# Designing a nanobody against an Aeromonas DUF3630 family protein

The target is a DUF3630 family protein from Aeromonas.

Target sequence: MDEASGTLLLAHHNLDWDNFPALAAGLLDEWELELLLQDSGADRHSWQLGFEGTRIWLHFEHYSGCWLSADDEEGRATLRWLSQRYKD

Starting nanobody, numbered sequentially rather than by an antibody scheme: EVQLVESGGGLVQPGGSLRLSCAASGVTSTNTIMGWFRQAPGKGREFVATHRRNDDYERTNYADSVKGRFTISRDNAGNSVYLQMNSLRAEDTAVYYCLFLYYPSPDSTRLKIYWGQGTQVTVSS

Predicted complex (target, then binder):
């Protein structure tokens, strides 16, 4: 996790715009996240996720890859906890 | 409202074949993704294959570990998805879960996600 920016990079082999929704659904199930809102453009996805009352974002962009982010400190603490629990 | 019915699992020898089926009911969208994940004991759910379809577009995706051995297909009505599994190996042993993603309308911000109850596939000599 990048503490300065409050982002958590996700590495997925062969991830692209078309397969992102299915792989994201798998992530939500494994990490016990709830899908709150979804917005997709021609080359991007932005999903707002819920975890125990906090809100975080899941992003995809073709050249930037896939990452989680948070708008506030509670969300950043949630990402830190998820990273430690699921990414070692 | 949406219901998923999985079938086709079982016990098979290495090198054998199985065909999984998943039927969805209670949905009328033309923009859907159906597919399969699997979960071996002590592990998280692993992506296997998906079939994405909308009005003018279809695309399949496979995990590298199953390419060339597994084939995903969908009936013409789009309510059922199938996974033909050939050349099965012991490492394919898992509970296989049907995944259904559904967009209620073109401008909806609510993607619907449904998982099946799972069907056991056991590959053992």
């Amino acid at each position: 996790m990048d503490e300065a920016s409050g982002t958590l990079l996700l590495a997925h082999h062969n991830l692209d715009w078309d397969n992102f929704p299915a792989l994201a659904a798998g992530l939500l199930d494994e990490w016990e996240l709830e899908l709150l809102l979804q917005d997709s453009g021609a080359d991007r996805h932005s999903w707002q996720l819920g975890f125990e009352g906090t809100r975080i974002w899941l992003h995809f962009e073709h050249y930037s890859g896939c990452w989680l982010s948070a708008d506030d400190e509670e969300g950043r603490a949630t990402l830190r906890w998820l990273s430690q629990r699921y990414k070692d | 409202e949406v219901q998923l019915v999985e079938s086709g699992g079982g016990l098979v020898q290495p090198g054998g074949s199985l065909r999984l089926s998943c039927a969805a009911s209670g949905v009328t969208s033309t923009n859907t993704i159906m597919g399969w994940f699997r979960q071996a004991p002590g592990k998280g759910r692993e992506f296997v294959a998906t079939h994405r379809r909308n009005d003018d577009y279809e695309r399949t995706n496979y995990a590298d570990s199953v390419k060339g051995r597994f084939t995903i297909s969908r009936d013409n009505a789009g309510n059922s998805v199938y996974l033909q599994m050939n050349s099965l190996r012991a490492e394919d042993t898992a509970v296989y879960y049907c995944l259904f993603l559904y967009y209620p309308s073109p401008d909806s911000t609510r993607l619907k996600i449904y998982w099946g109850q799972g069907t056991q596939v056991t590959v053992s000599s």

Every structure and binding outcome here is a computational prediction, not a measurement.

## CDR2 and CDR3 at the target's loop and helix

The first variant gives the binder tyrosine in place of Arg59, in CDR2, and serine in place of Leu101, in CDR3. Predicted binding is greatly reduced. In the starting design, Arg59 forms salt bridges with the target's loop residues Asp16 and Asp18, while Leu101 rests against its helix at Pro21 and Ala22. The variant cannot be placed on the target with confidence. It gives up both a complementary charge and a nonpolar contact, and either could matter.

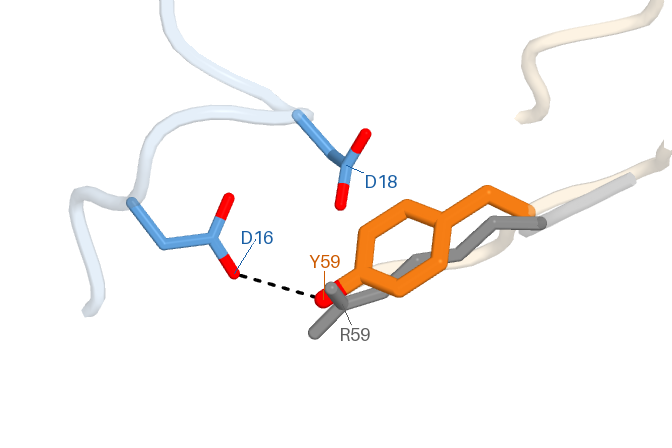
Tyrosine in place of Arg59 near target Asp16 and Asp18, with the old side chain gray, the new one orange and target residues blue. Here and below, any dashes link polar atoms that lie close in one sampled model; only those that persist from model to model count as bonds in the text.

The starting design remains the incumbent, the best design so far. With isoleucine in place of Thr50 in CDR2 and arginine in place of Tyr103 in CDR3, the modelled interface deteriorates sharply. Thr50 lies against the target's Ala22, whereas Tyr103 only grazes its Pro21 and Gln38. No reliable binding geometry emerges, and these modest original contacts do not explain so large a loss.

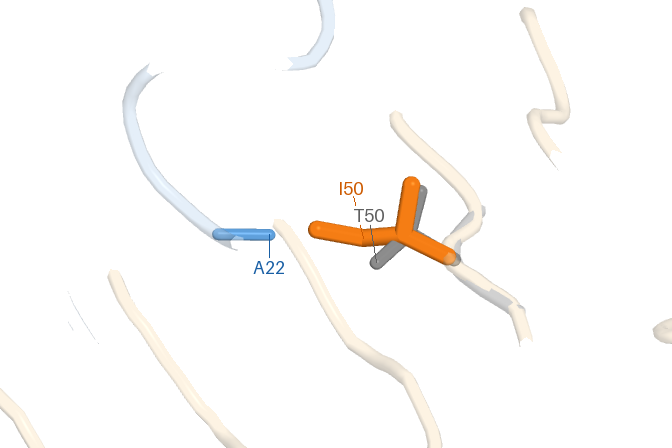
Isoleucine in place of Thr50 beside target Ala22, overlaid on the earlier design's pose.

Asparagine in place of Leu101, together with glycine in place of Ser108, is predicted to weaken binding severely. The variant has no dependable pose. Binder Ser108 only brushes the target's Gln38, so suspicion falls on putting another polar side chain against target Pro21 and Ala22, whose side chains cannot hydrogen bond with it. Glycine might also loosen CDR3.

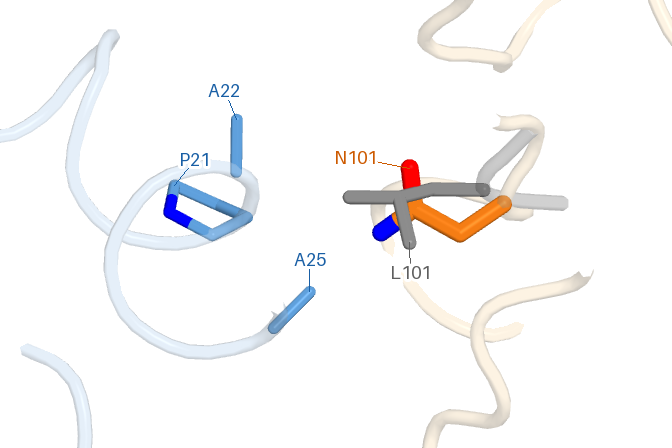
Asparagine in place of Leu101 near target Pro21, Ala22 and Ala25, overlaid on the earlier design's pose.

## The acidic loop and its surroundings

Next come isoleucine in place of Asp55, histidine in place of Arg59 and leucine in place of Arg110. Predicted binding is improved, and the incumbent takes up all these mutations. Binder position 55 makes no lasting contact with either side chain. His59 trades the arginine's salt bridges for a hydrogen bond to the target's Asp16 and packing against Asp16 and Asp18, while the framework's Asn61 gains contacts with target Asn14. In CDR3, Arg110 had no steady partner, but Leu110 meets Leu36 on a target strand. This new hydrophobic contact plausibly helps, although its share cannot be separated.

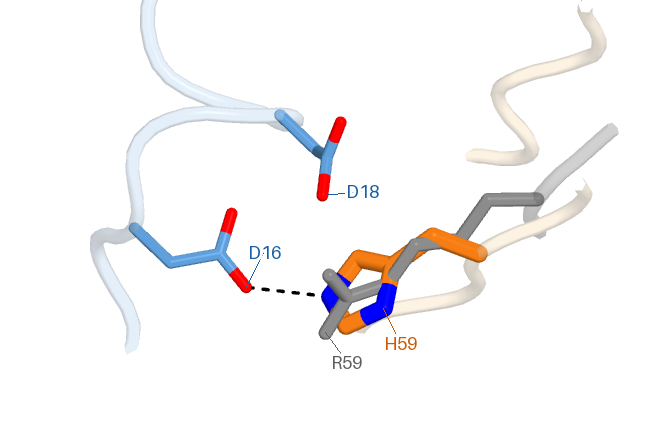
Histidine in place of Arg59 beside target Asp16 and Asp18.

With serine in place of His59 and asparagine in place of Tyr103, the modelled interaction gets weaker. Ser59 loses the hydrogen bond to the target's Asp16 and hardly reaches Asp18, suggesting that it is too short. Binder Asn61 also lets go of target Asn14 and Asp16, while Asn103 merely skims target Gln38.

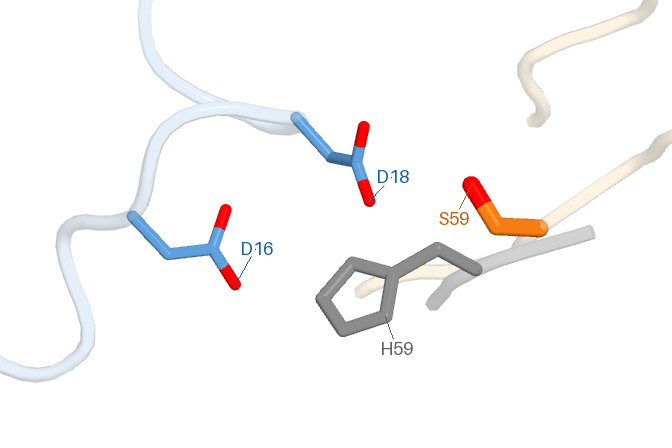
Serine in place of His59 near target Asp16 and Asp18.

## CDR3 between the helix and the strands

Aspartate in place of Ile55, restoring the original residue, and isoleucine in place of Leu101 are together predicted to strengthen binding. Both are carried forward. Position 55 still has no stable target contact, and Ile101 covers the target's Pro21 and Ala22 as leucine did. Binder Leu111 gains packing with target Leu35, though His59 loses its packing with target Asp16. Isoleucine keeps the site nonpolar, and its branch near the backbone may subtly reshape CDR3, but the contacts do not settle the cause.

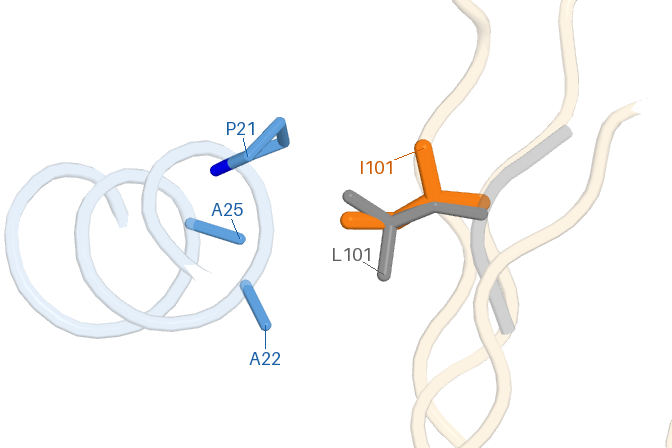
Isoleucine in place of Leu101 near target Pro21, Ala22 and Ala25.

The following variant has glutamate in place of Thr109 and valine in place of Leu111, both in CDR3. The modelled interface improves, making this the incumbent. The backbone hydrogen bond to the target's Gln38 moves from binder position 109 to 111, leaving Glu109 in only glancing contact. Val111 gives up the leucine's packing against target Leu35 and Gln38 but keeps Trp47, and binder Leu110 renews its contact with target Leu36. The smaller side chain may let this stretch settle better along the strand.

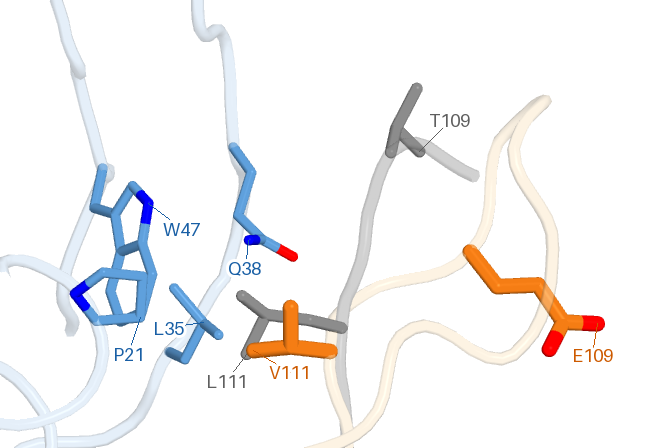
Valine in place of Leu111 and glutamate in place of Thr109, with target Pro21, Leu35, Gln38 and Trp47.

Aspartate in place of Tyr57, in CDR2, and alanine in place of Val111 are predicted to impair binding. Tyr57 both hydrogen bonds to and leans on the target's Asp18; Asp57 does neither, and like charges may repel. Ala111 keeps the backbone bond to target Gln38 but no longer reaches Trp47. Each mutation removes a contact, so neither can be singled out.

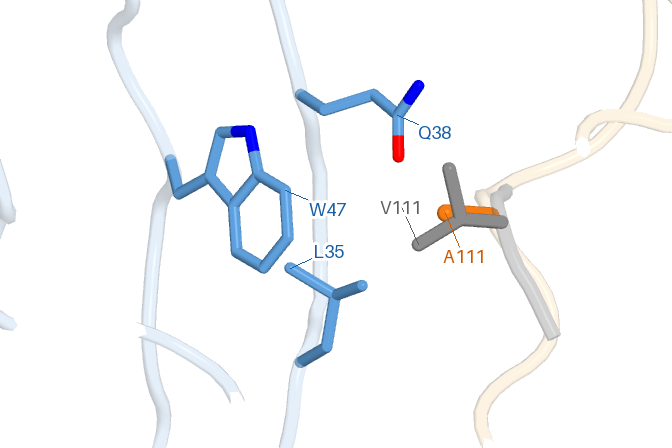
Alanine in place of Val111 near target Leu35, Gln38 and Trp47.

Given serine in place of Thr50 and aspartate in place of Tyr103, predicted binding is strongly reduced. In the incumbent, both binder residues are marginal, Thr50 grazing the target's Asn19 and Ala22, and Tyr103 its Pro21. Ser50 retains only a faint touch on Ala22, and Asp103 has no steady partner. The larger losses lie in the framework: Phe37 leaves target Leu23, and Asn61 and Tyr62 lose hydrogen bonds to target Asp16 and Asn14. The mutations may therefore act indirectly, by shifting how the nanobody sits.

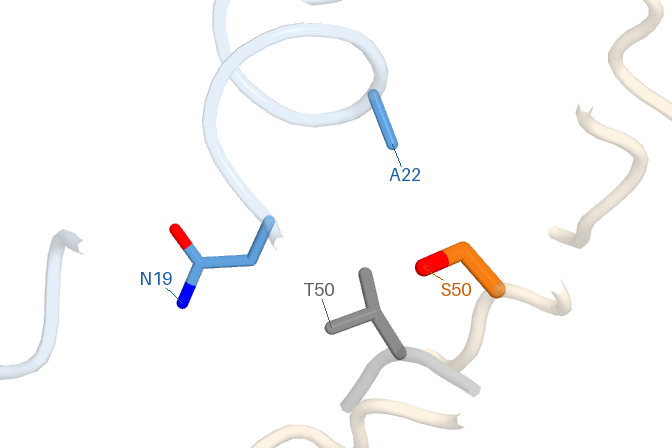
Serine in place of Thr50 near target Asn19 and Ala22.

With serine in place of Val111 and tyrosine in place of Ile113, also in CDR3, the modelled interaction gets much weaker. Ser111 keeps the backbone bond to the target's Gln38 and adds a side-chain one, but abandons Trp47. Tyr113 preserves the isoleucine's contact with target Ala25 and extends to Leu28. Added contacts need not mean a better interface: losing nonpolar cover on Trp47, or accommodating a bulky ring at the helix, may outweigh them.

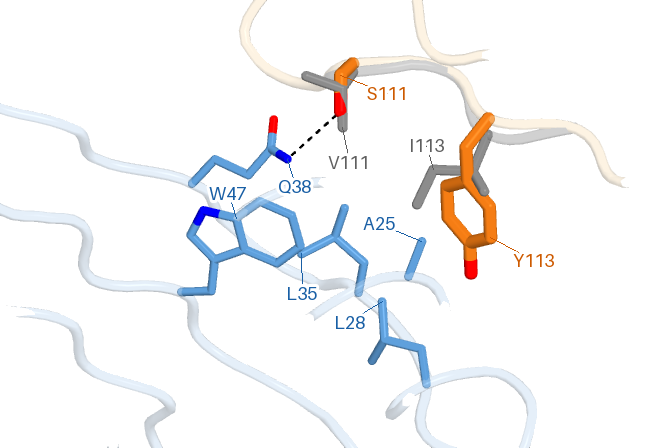
Serine in place of Val111 and tyrosine in place of Ile113, with target Ala25, Leu28, Leu35, Gln38 and Trp47.

Another variant combines phenylalanine in place of Leu99, leucine in place of Ile101 and glutamate in place of Tyr103. Predicted binding is drastically reduced, with no trustworthy pose. Leucine at binder position 101 was compatible with earlier incumbents, so the other mutations are likelier causes. Leu99 fits against the target's small Ala22 and Ala25, where a rigid ring may lack room, and Glu103 brings negative charge toward an acidic protein.

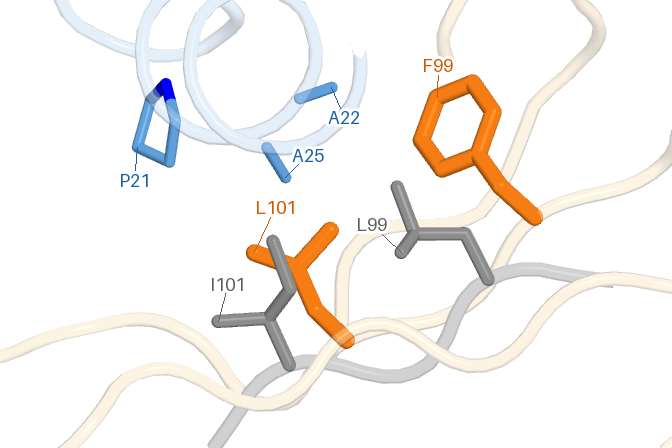
Leucine in place of Ile101 and phenylalanine in place of Leu99, with target Pro21, Ala22 and Ala25.

## The Asp18 contact and the strand edge

Phenylalanine in place of Tyr57 and proline in place of Val111 are predicted to weaken binding. Phe57 still lies against the target's Asp18 but lacks the hydroxyl that bonded to it. Pro111 packs against target Leu35, Gln38 and Trp47, yet loses the backbone bond to Gln38, as might be expected of a residue without a backbone NH. The extra packing apparently does not repay the lost hydrogen bonds.

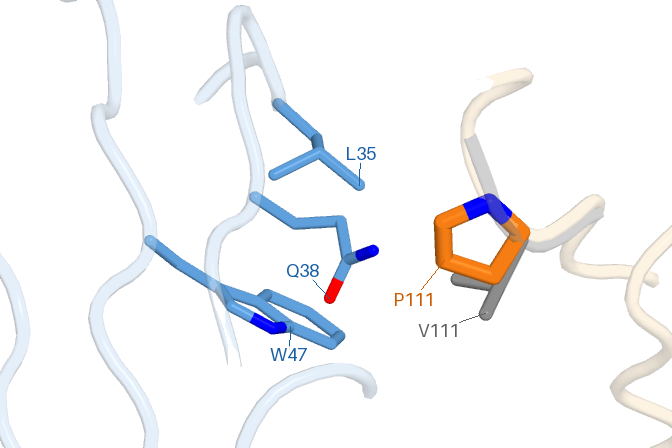
Proline in place of Val111 beside target Leu35, Gln38 and Trp47.

The binder next receives isoleucine in place of Thr50, arginine in place of Tyr57 and isoleucine in place of Leu110. The modelled interface deteriorates markedly. The incumbent's Leu110 lies along the target's Leu35, Leu36, Leu37 and Gln38, whereas Ile110 only brushes Gln38, suggesting that shape matters as well as hydrophobicity. Arg57 finds no steady partner despite its charge. Ile50 packs on target Asn19, but binder Arg52 loses its salt bridge to target Asp18, and His59 and Asn61 lose their bonds to target Asp16.

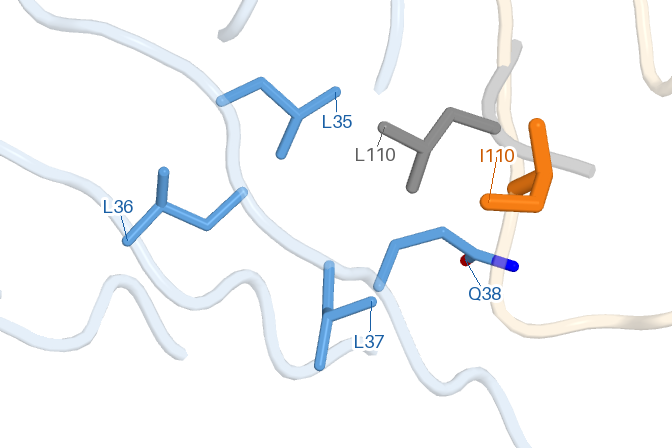
Isoleucine in place of Leu110 near target Leu35, Leu36, Leu37 and Gln38.

Glutamate in place of Tyr103, paired with leucine in place of Glu109, is predicted to impair binding substantially. Little changes locally: Glu103 loses the tyrosine's light touch on the target's Pro21, and Leu109 skims Gln38 as glutamate did. Farther away, binder His59, Asn61 and Tyr62 lose hydrogen bonds to target Asp16 and Asn14. The contacts do not show how these CDR3 mutations disturb that region.

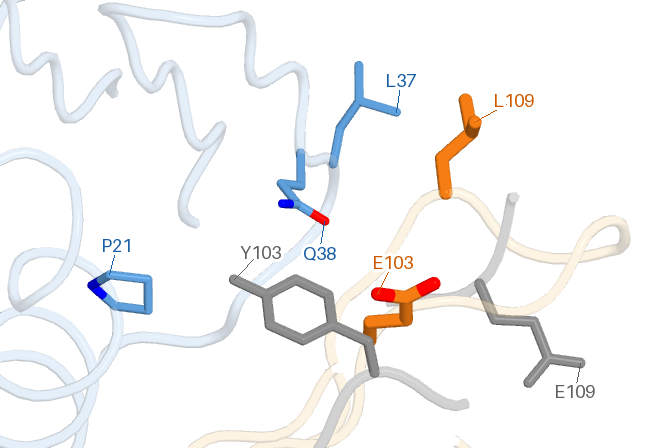
Leucine in place of Glu109 and glutamate in place of Tyr103, with target Pro21, Leu37 and Gln38.

With tryptophan in place of Tyr57 and tyrosine in place of Leu110, predicted binding is reduced. Trp57 loses the hydrogen bond to the target's Asp18 and scarcely contacts it. Binder His59 switches its bond from target Asp16 to Asp18, and Tyr110 keeps only Leu37 of the leucine's strand partners. At both sites, a larger ring seems to fit less well.

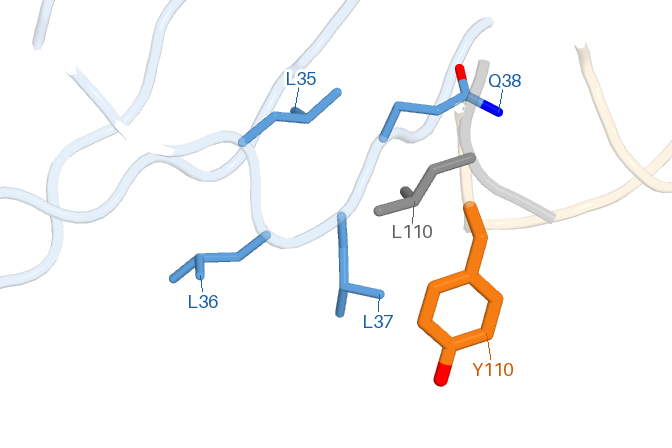
Tyrosine in place of Leu110 near target Leu35, Leu36, Leu37 and Gln38.

For tryptophan in place of Tyr103 and arginine in place of Leu110, the modelled interaction gets far weaker. Trp103 packs properly on the target's Pro21, but Arg110 leaves the run of target leucines and only grazes Gln38. A charged side chain probably suits that nonpolar stretch poorly, consistent with the gain in the variant that first brought in Leu110.

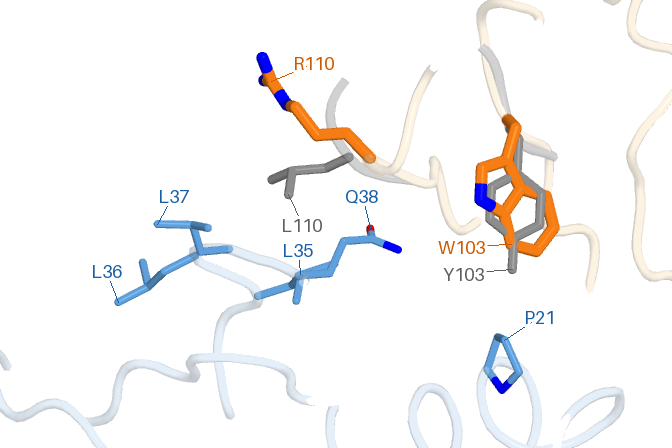
Arginine in place of Leu110 and tryptophan in place of Tyr103, with target Pro21, Leu35, Leu36, Leu37 and Gln38.

## The helix face

Tyrosine in place of Ile33, in CDR1, and arginine in place of Ile101 are predicted to weaken binding greatly. Both binder isoleucines rest on the target's Pro21, and Ile101 also covers Ala22. The variant yields no convincing pose. Crowding this compact nonpolar site, or burying a charge in it, could account for that.

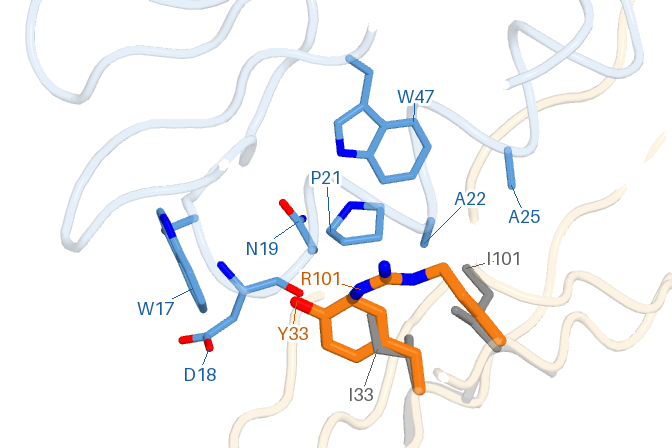
Arginine in place of Ile101 and tyrosine in place of Ile33, overlaid on the earlier design's pose near target Trp17, Asp18, Pro21 and Ala22.

With asparagine in place of His59, histidine in place of Tyr103 and methionine in place of Ile113, the modelled interface deteriorates severely. No pose is reliable enough to show new contacts. The mutations put at risk the His59 bond to the target's Asp16, the light Tyr103 contact with its Pro21 and the Ile113 packing on its Ala25, but their effects cannot be separated.

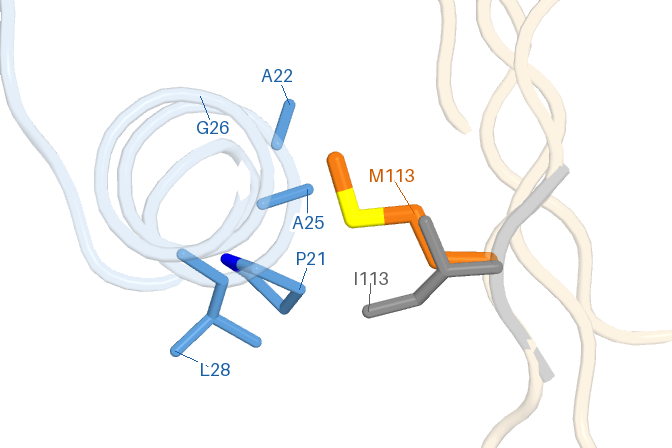
Methionine in place of Ile113, overlaid on the earlier design's pose near target Ala22, Ala25, Gly26 and Leu28.

## The whole interface

The best design overall is the last incumbent, which differs from the start by His59, Ile101, Glu109, Leu110 and Val111. Its predicted binding is greatly improved over the starting design, and its interface is modelled with confidence.

Final sequence: EVQLVESGGGLVQPGGSLRLSCAASGVTSTNTIMGWFRQAPGKGREFVATHRRNDDYEHTNYADSVKGRFTISRDNAGNSVYLQMNSLRAEDTAVYYCLFIYYPSPDSELVKIYWGQGTQVTVSS

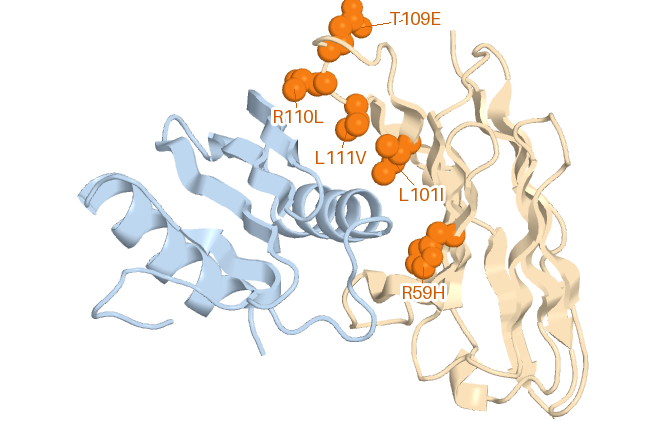
The final complex, with the target pale blue, the binder pale orange and side chains that differ from the start as orange spheres.

Since every variant combines mutations, the preferences at individual positions remain inferences. On the target's helix, the predictions favor nonpolar cover. Binder Ile33, Leu99, Ile101 and Ile113 supply medium-sized aliphatic side chains over Pro21, Ala22 and Ala25. The framework's Phe37, Phe47 and Trp115, never varied, extend the cover to target Leu23 and Gly26, and its Arg45 pairs with target Asp29.

At the target's acidic loop, the predictions favor well-placed hydrogen bonding groups: binder Arg52 and Tyr57 for Asp18, His59 and Asn61 for Asp16, and Asn61, Tyr62, Asp64 and Lys67 for Asn14. Along the strands, they favor leucine at binder position 110 against target Leu35 through Gln38, and valine at 111, which both packs on target Trp47 and bonds to Gln38 through its backbone.

The predictions argue against polar or charged residues at binder position 101, aromatic rings at 33, 99 or 113, replacements for Tyr57 or Leu110, and side chains at 111 that sacrifice either of its contacts. They also favor keeping Thr50 and Tyr103, which touch the target only lightly, yet are never replaced without a loss in predicted binding.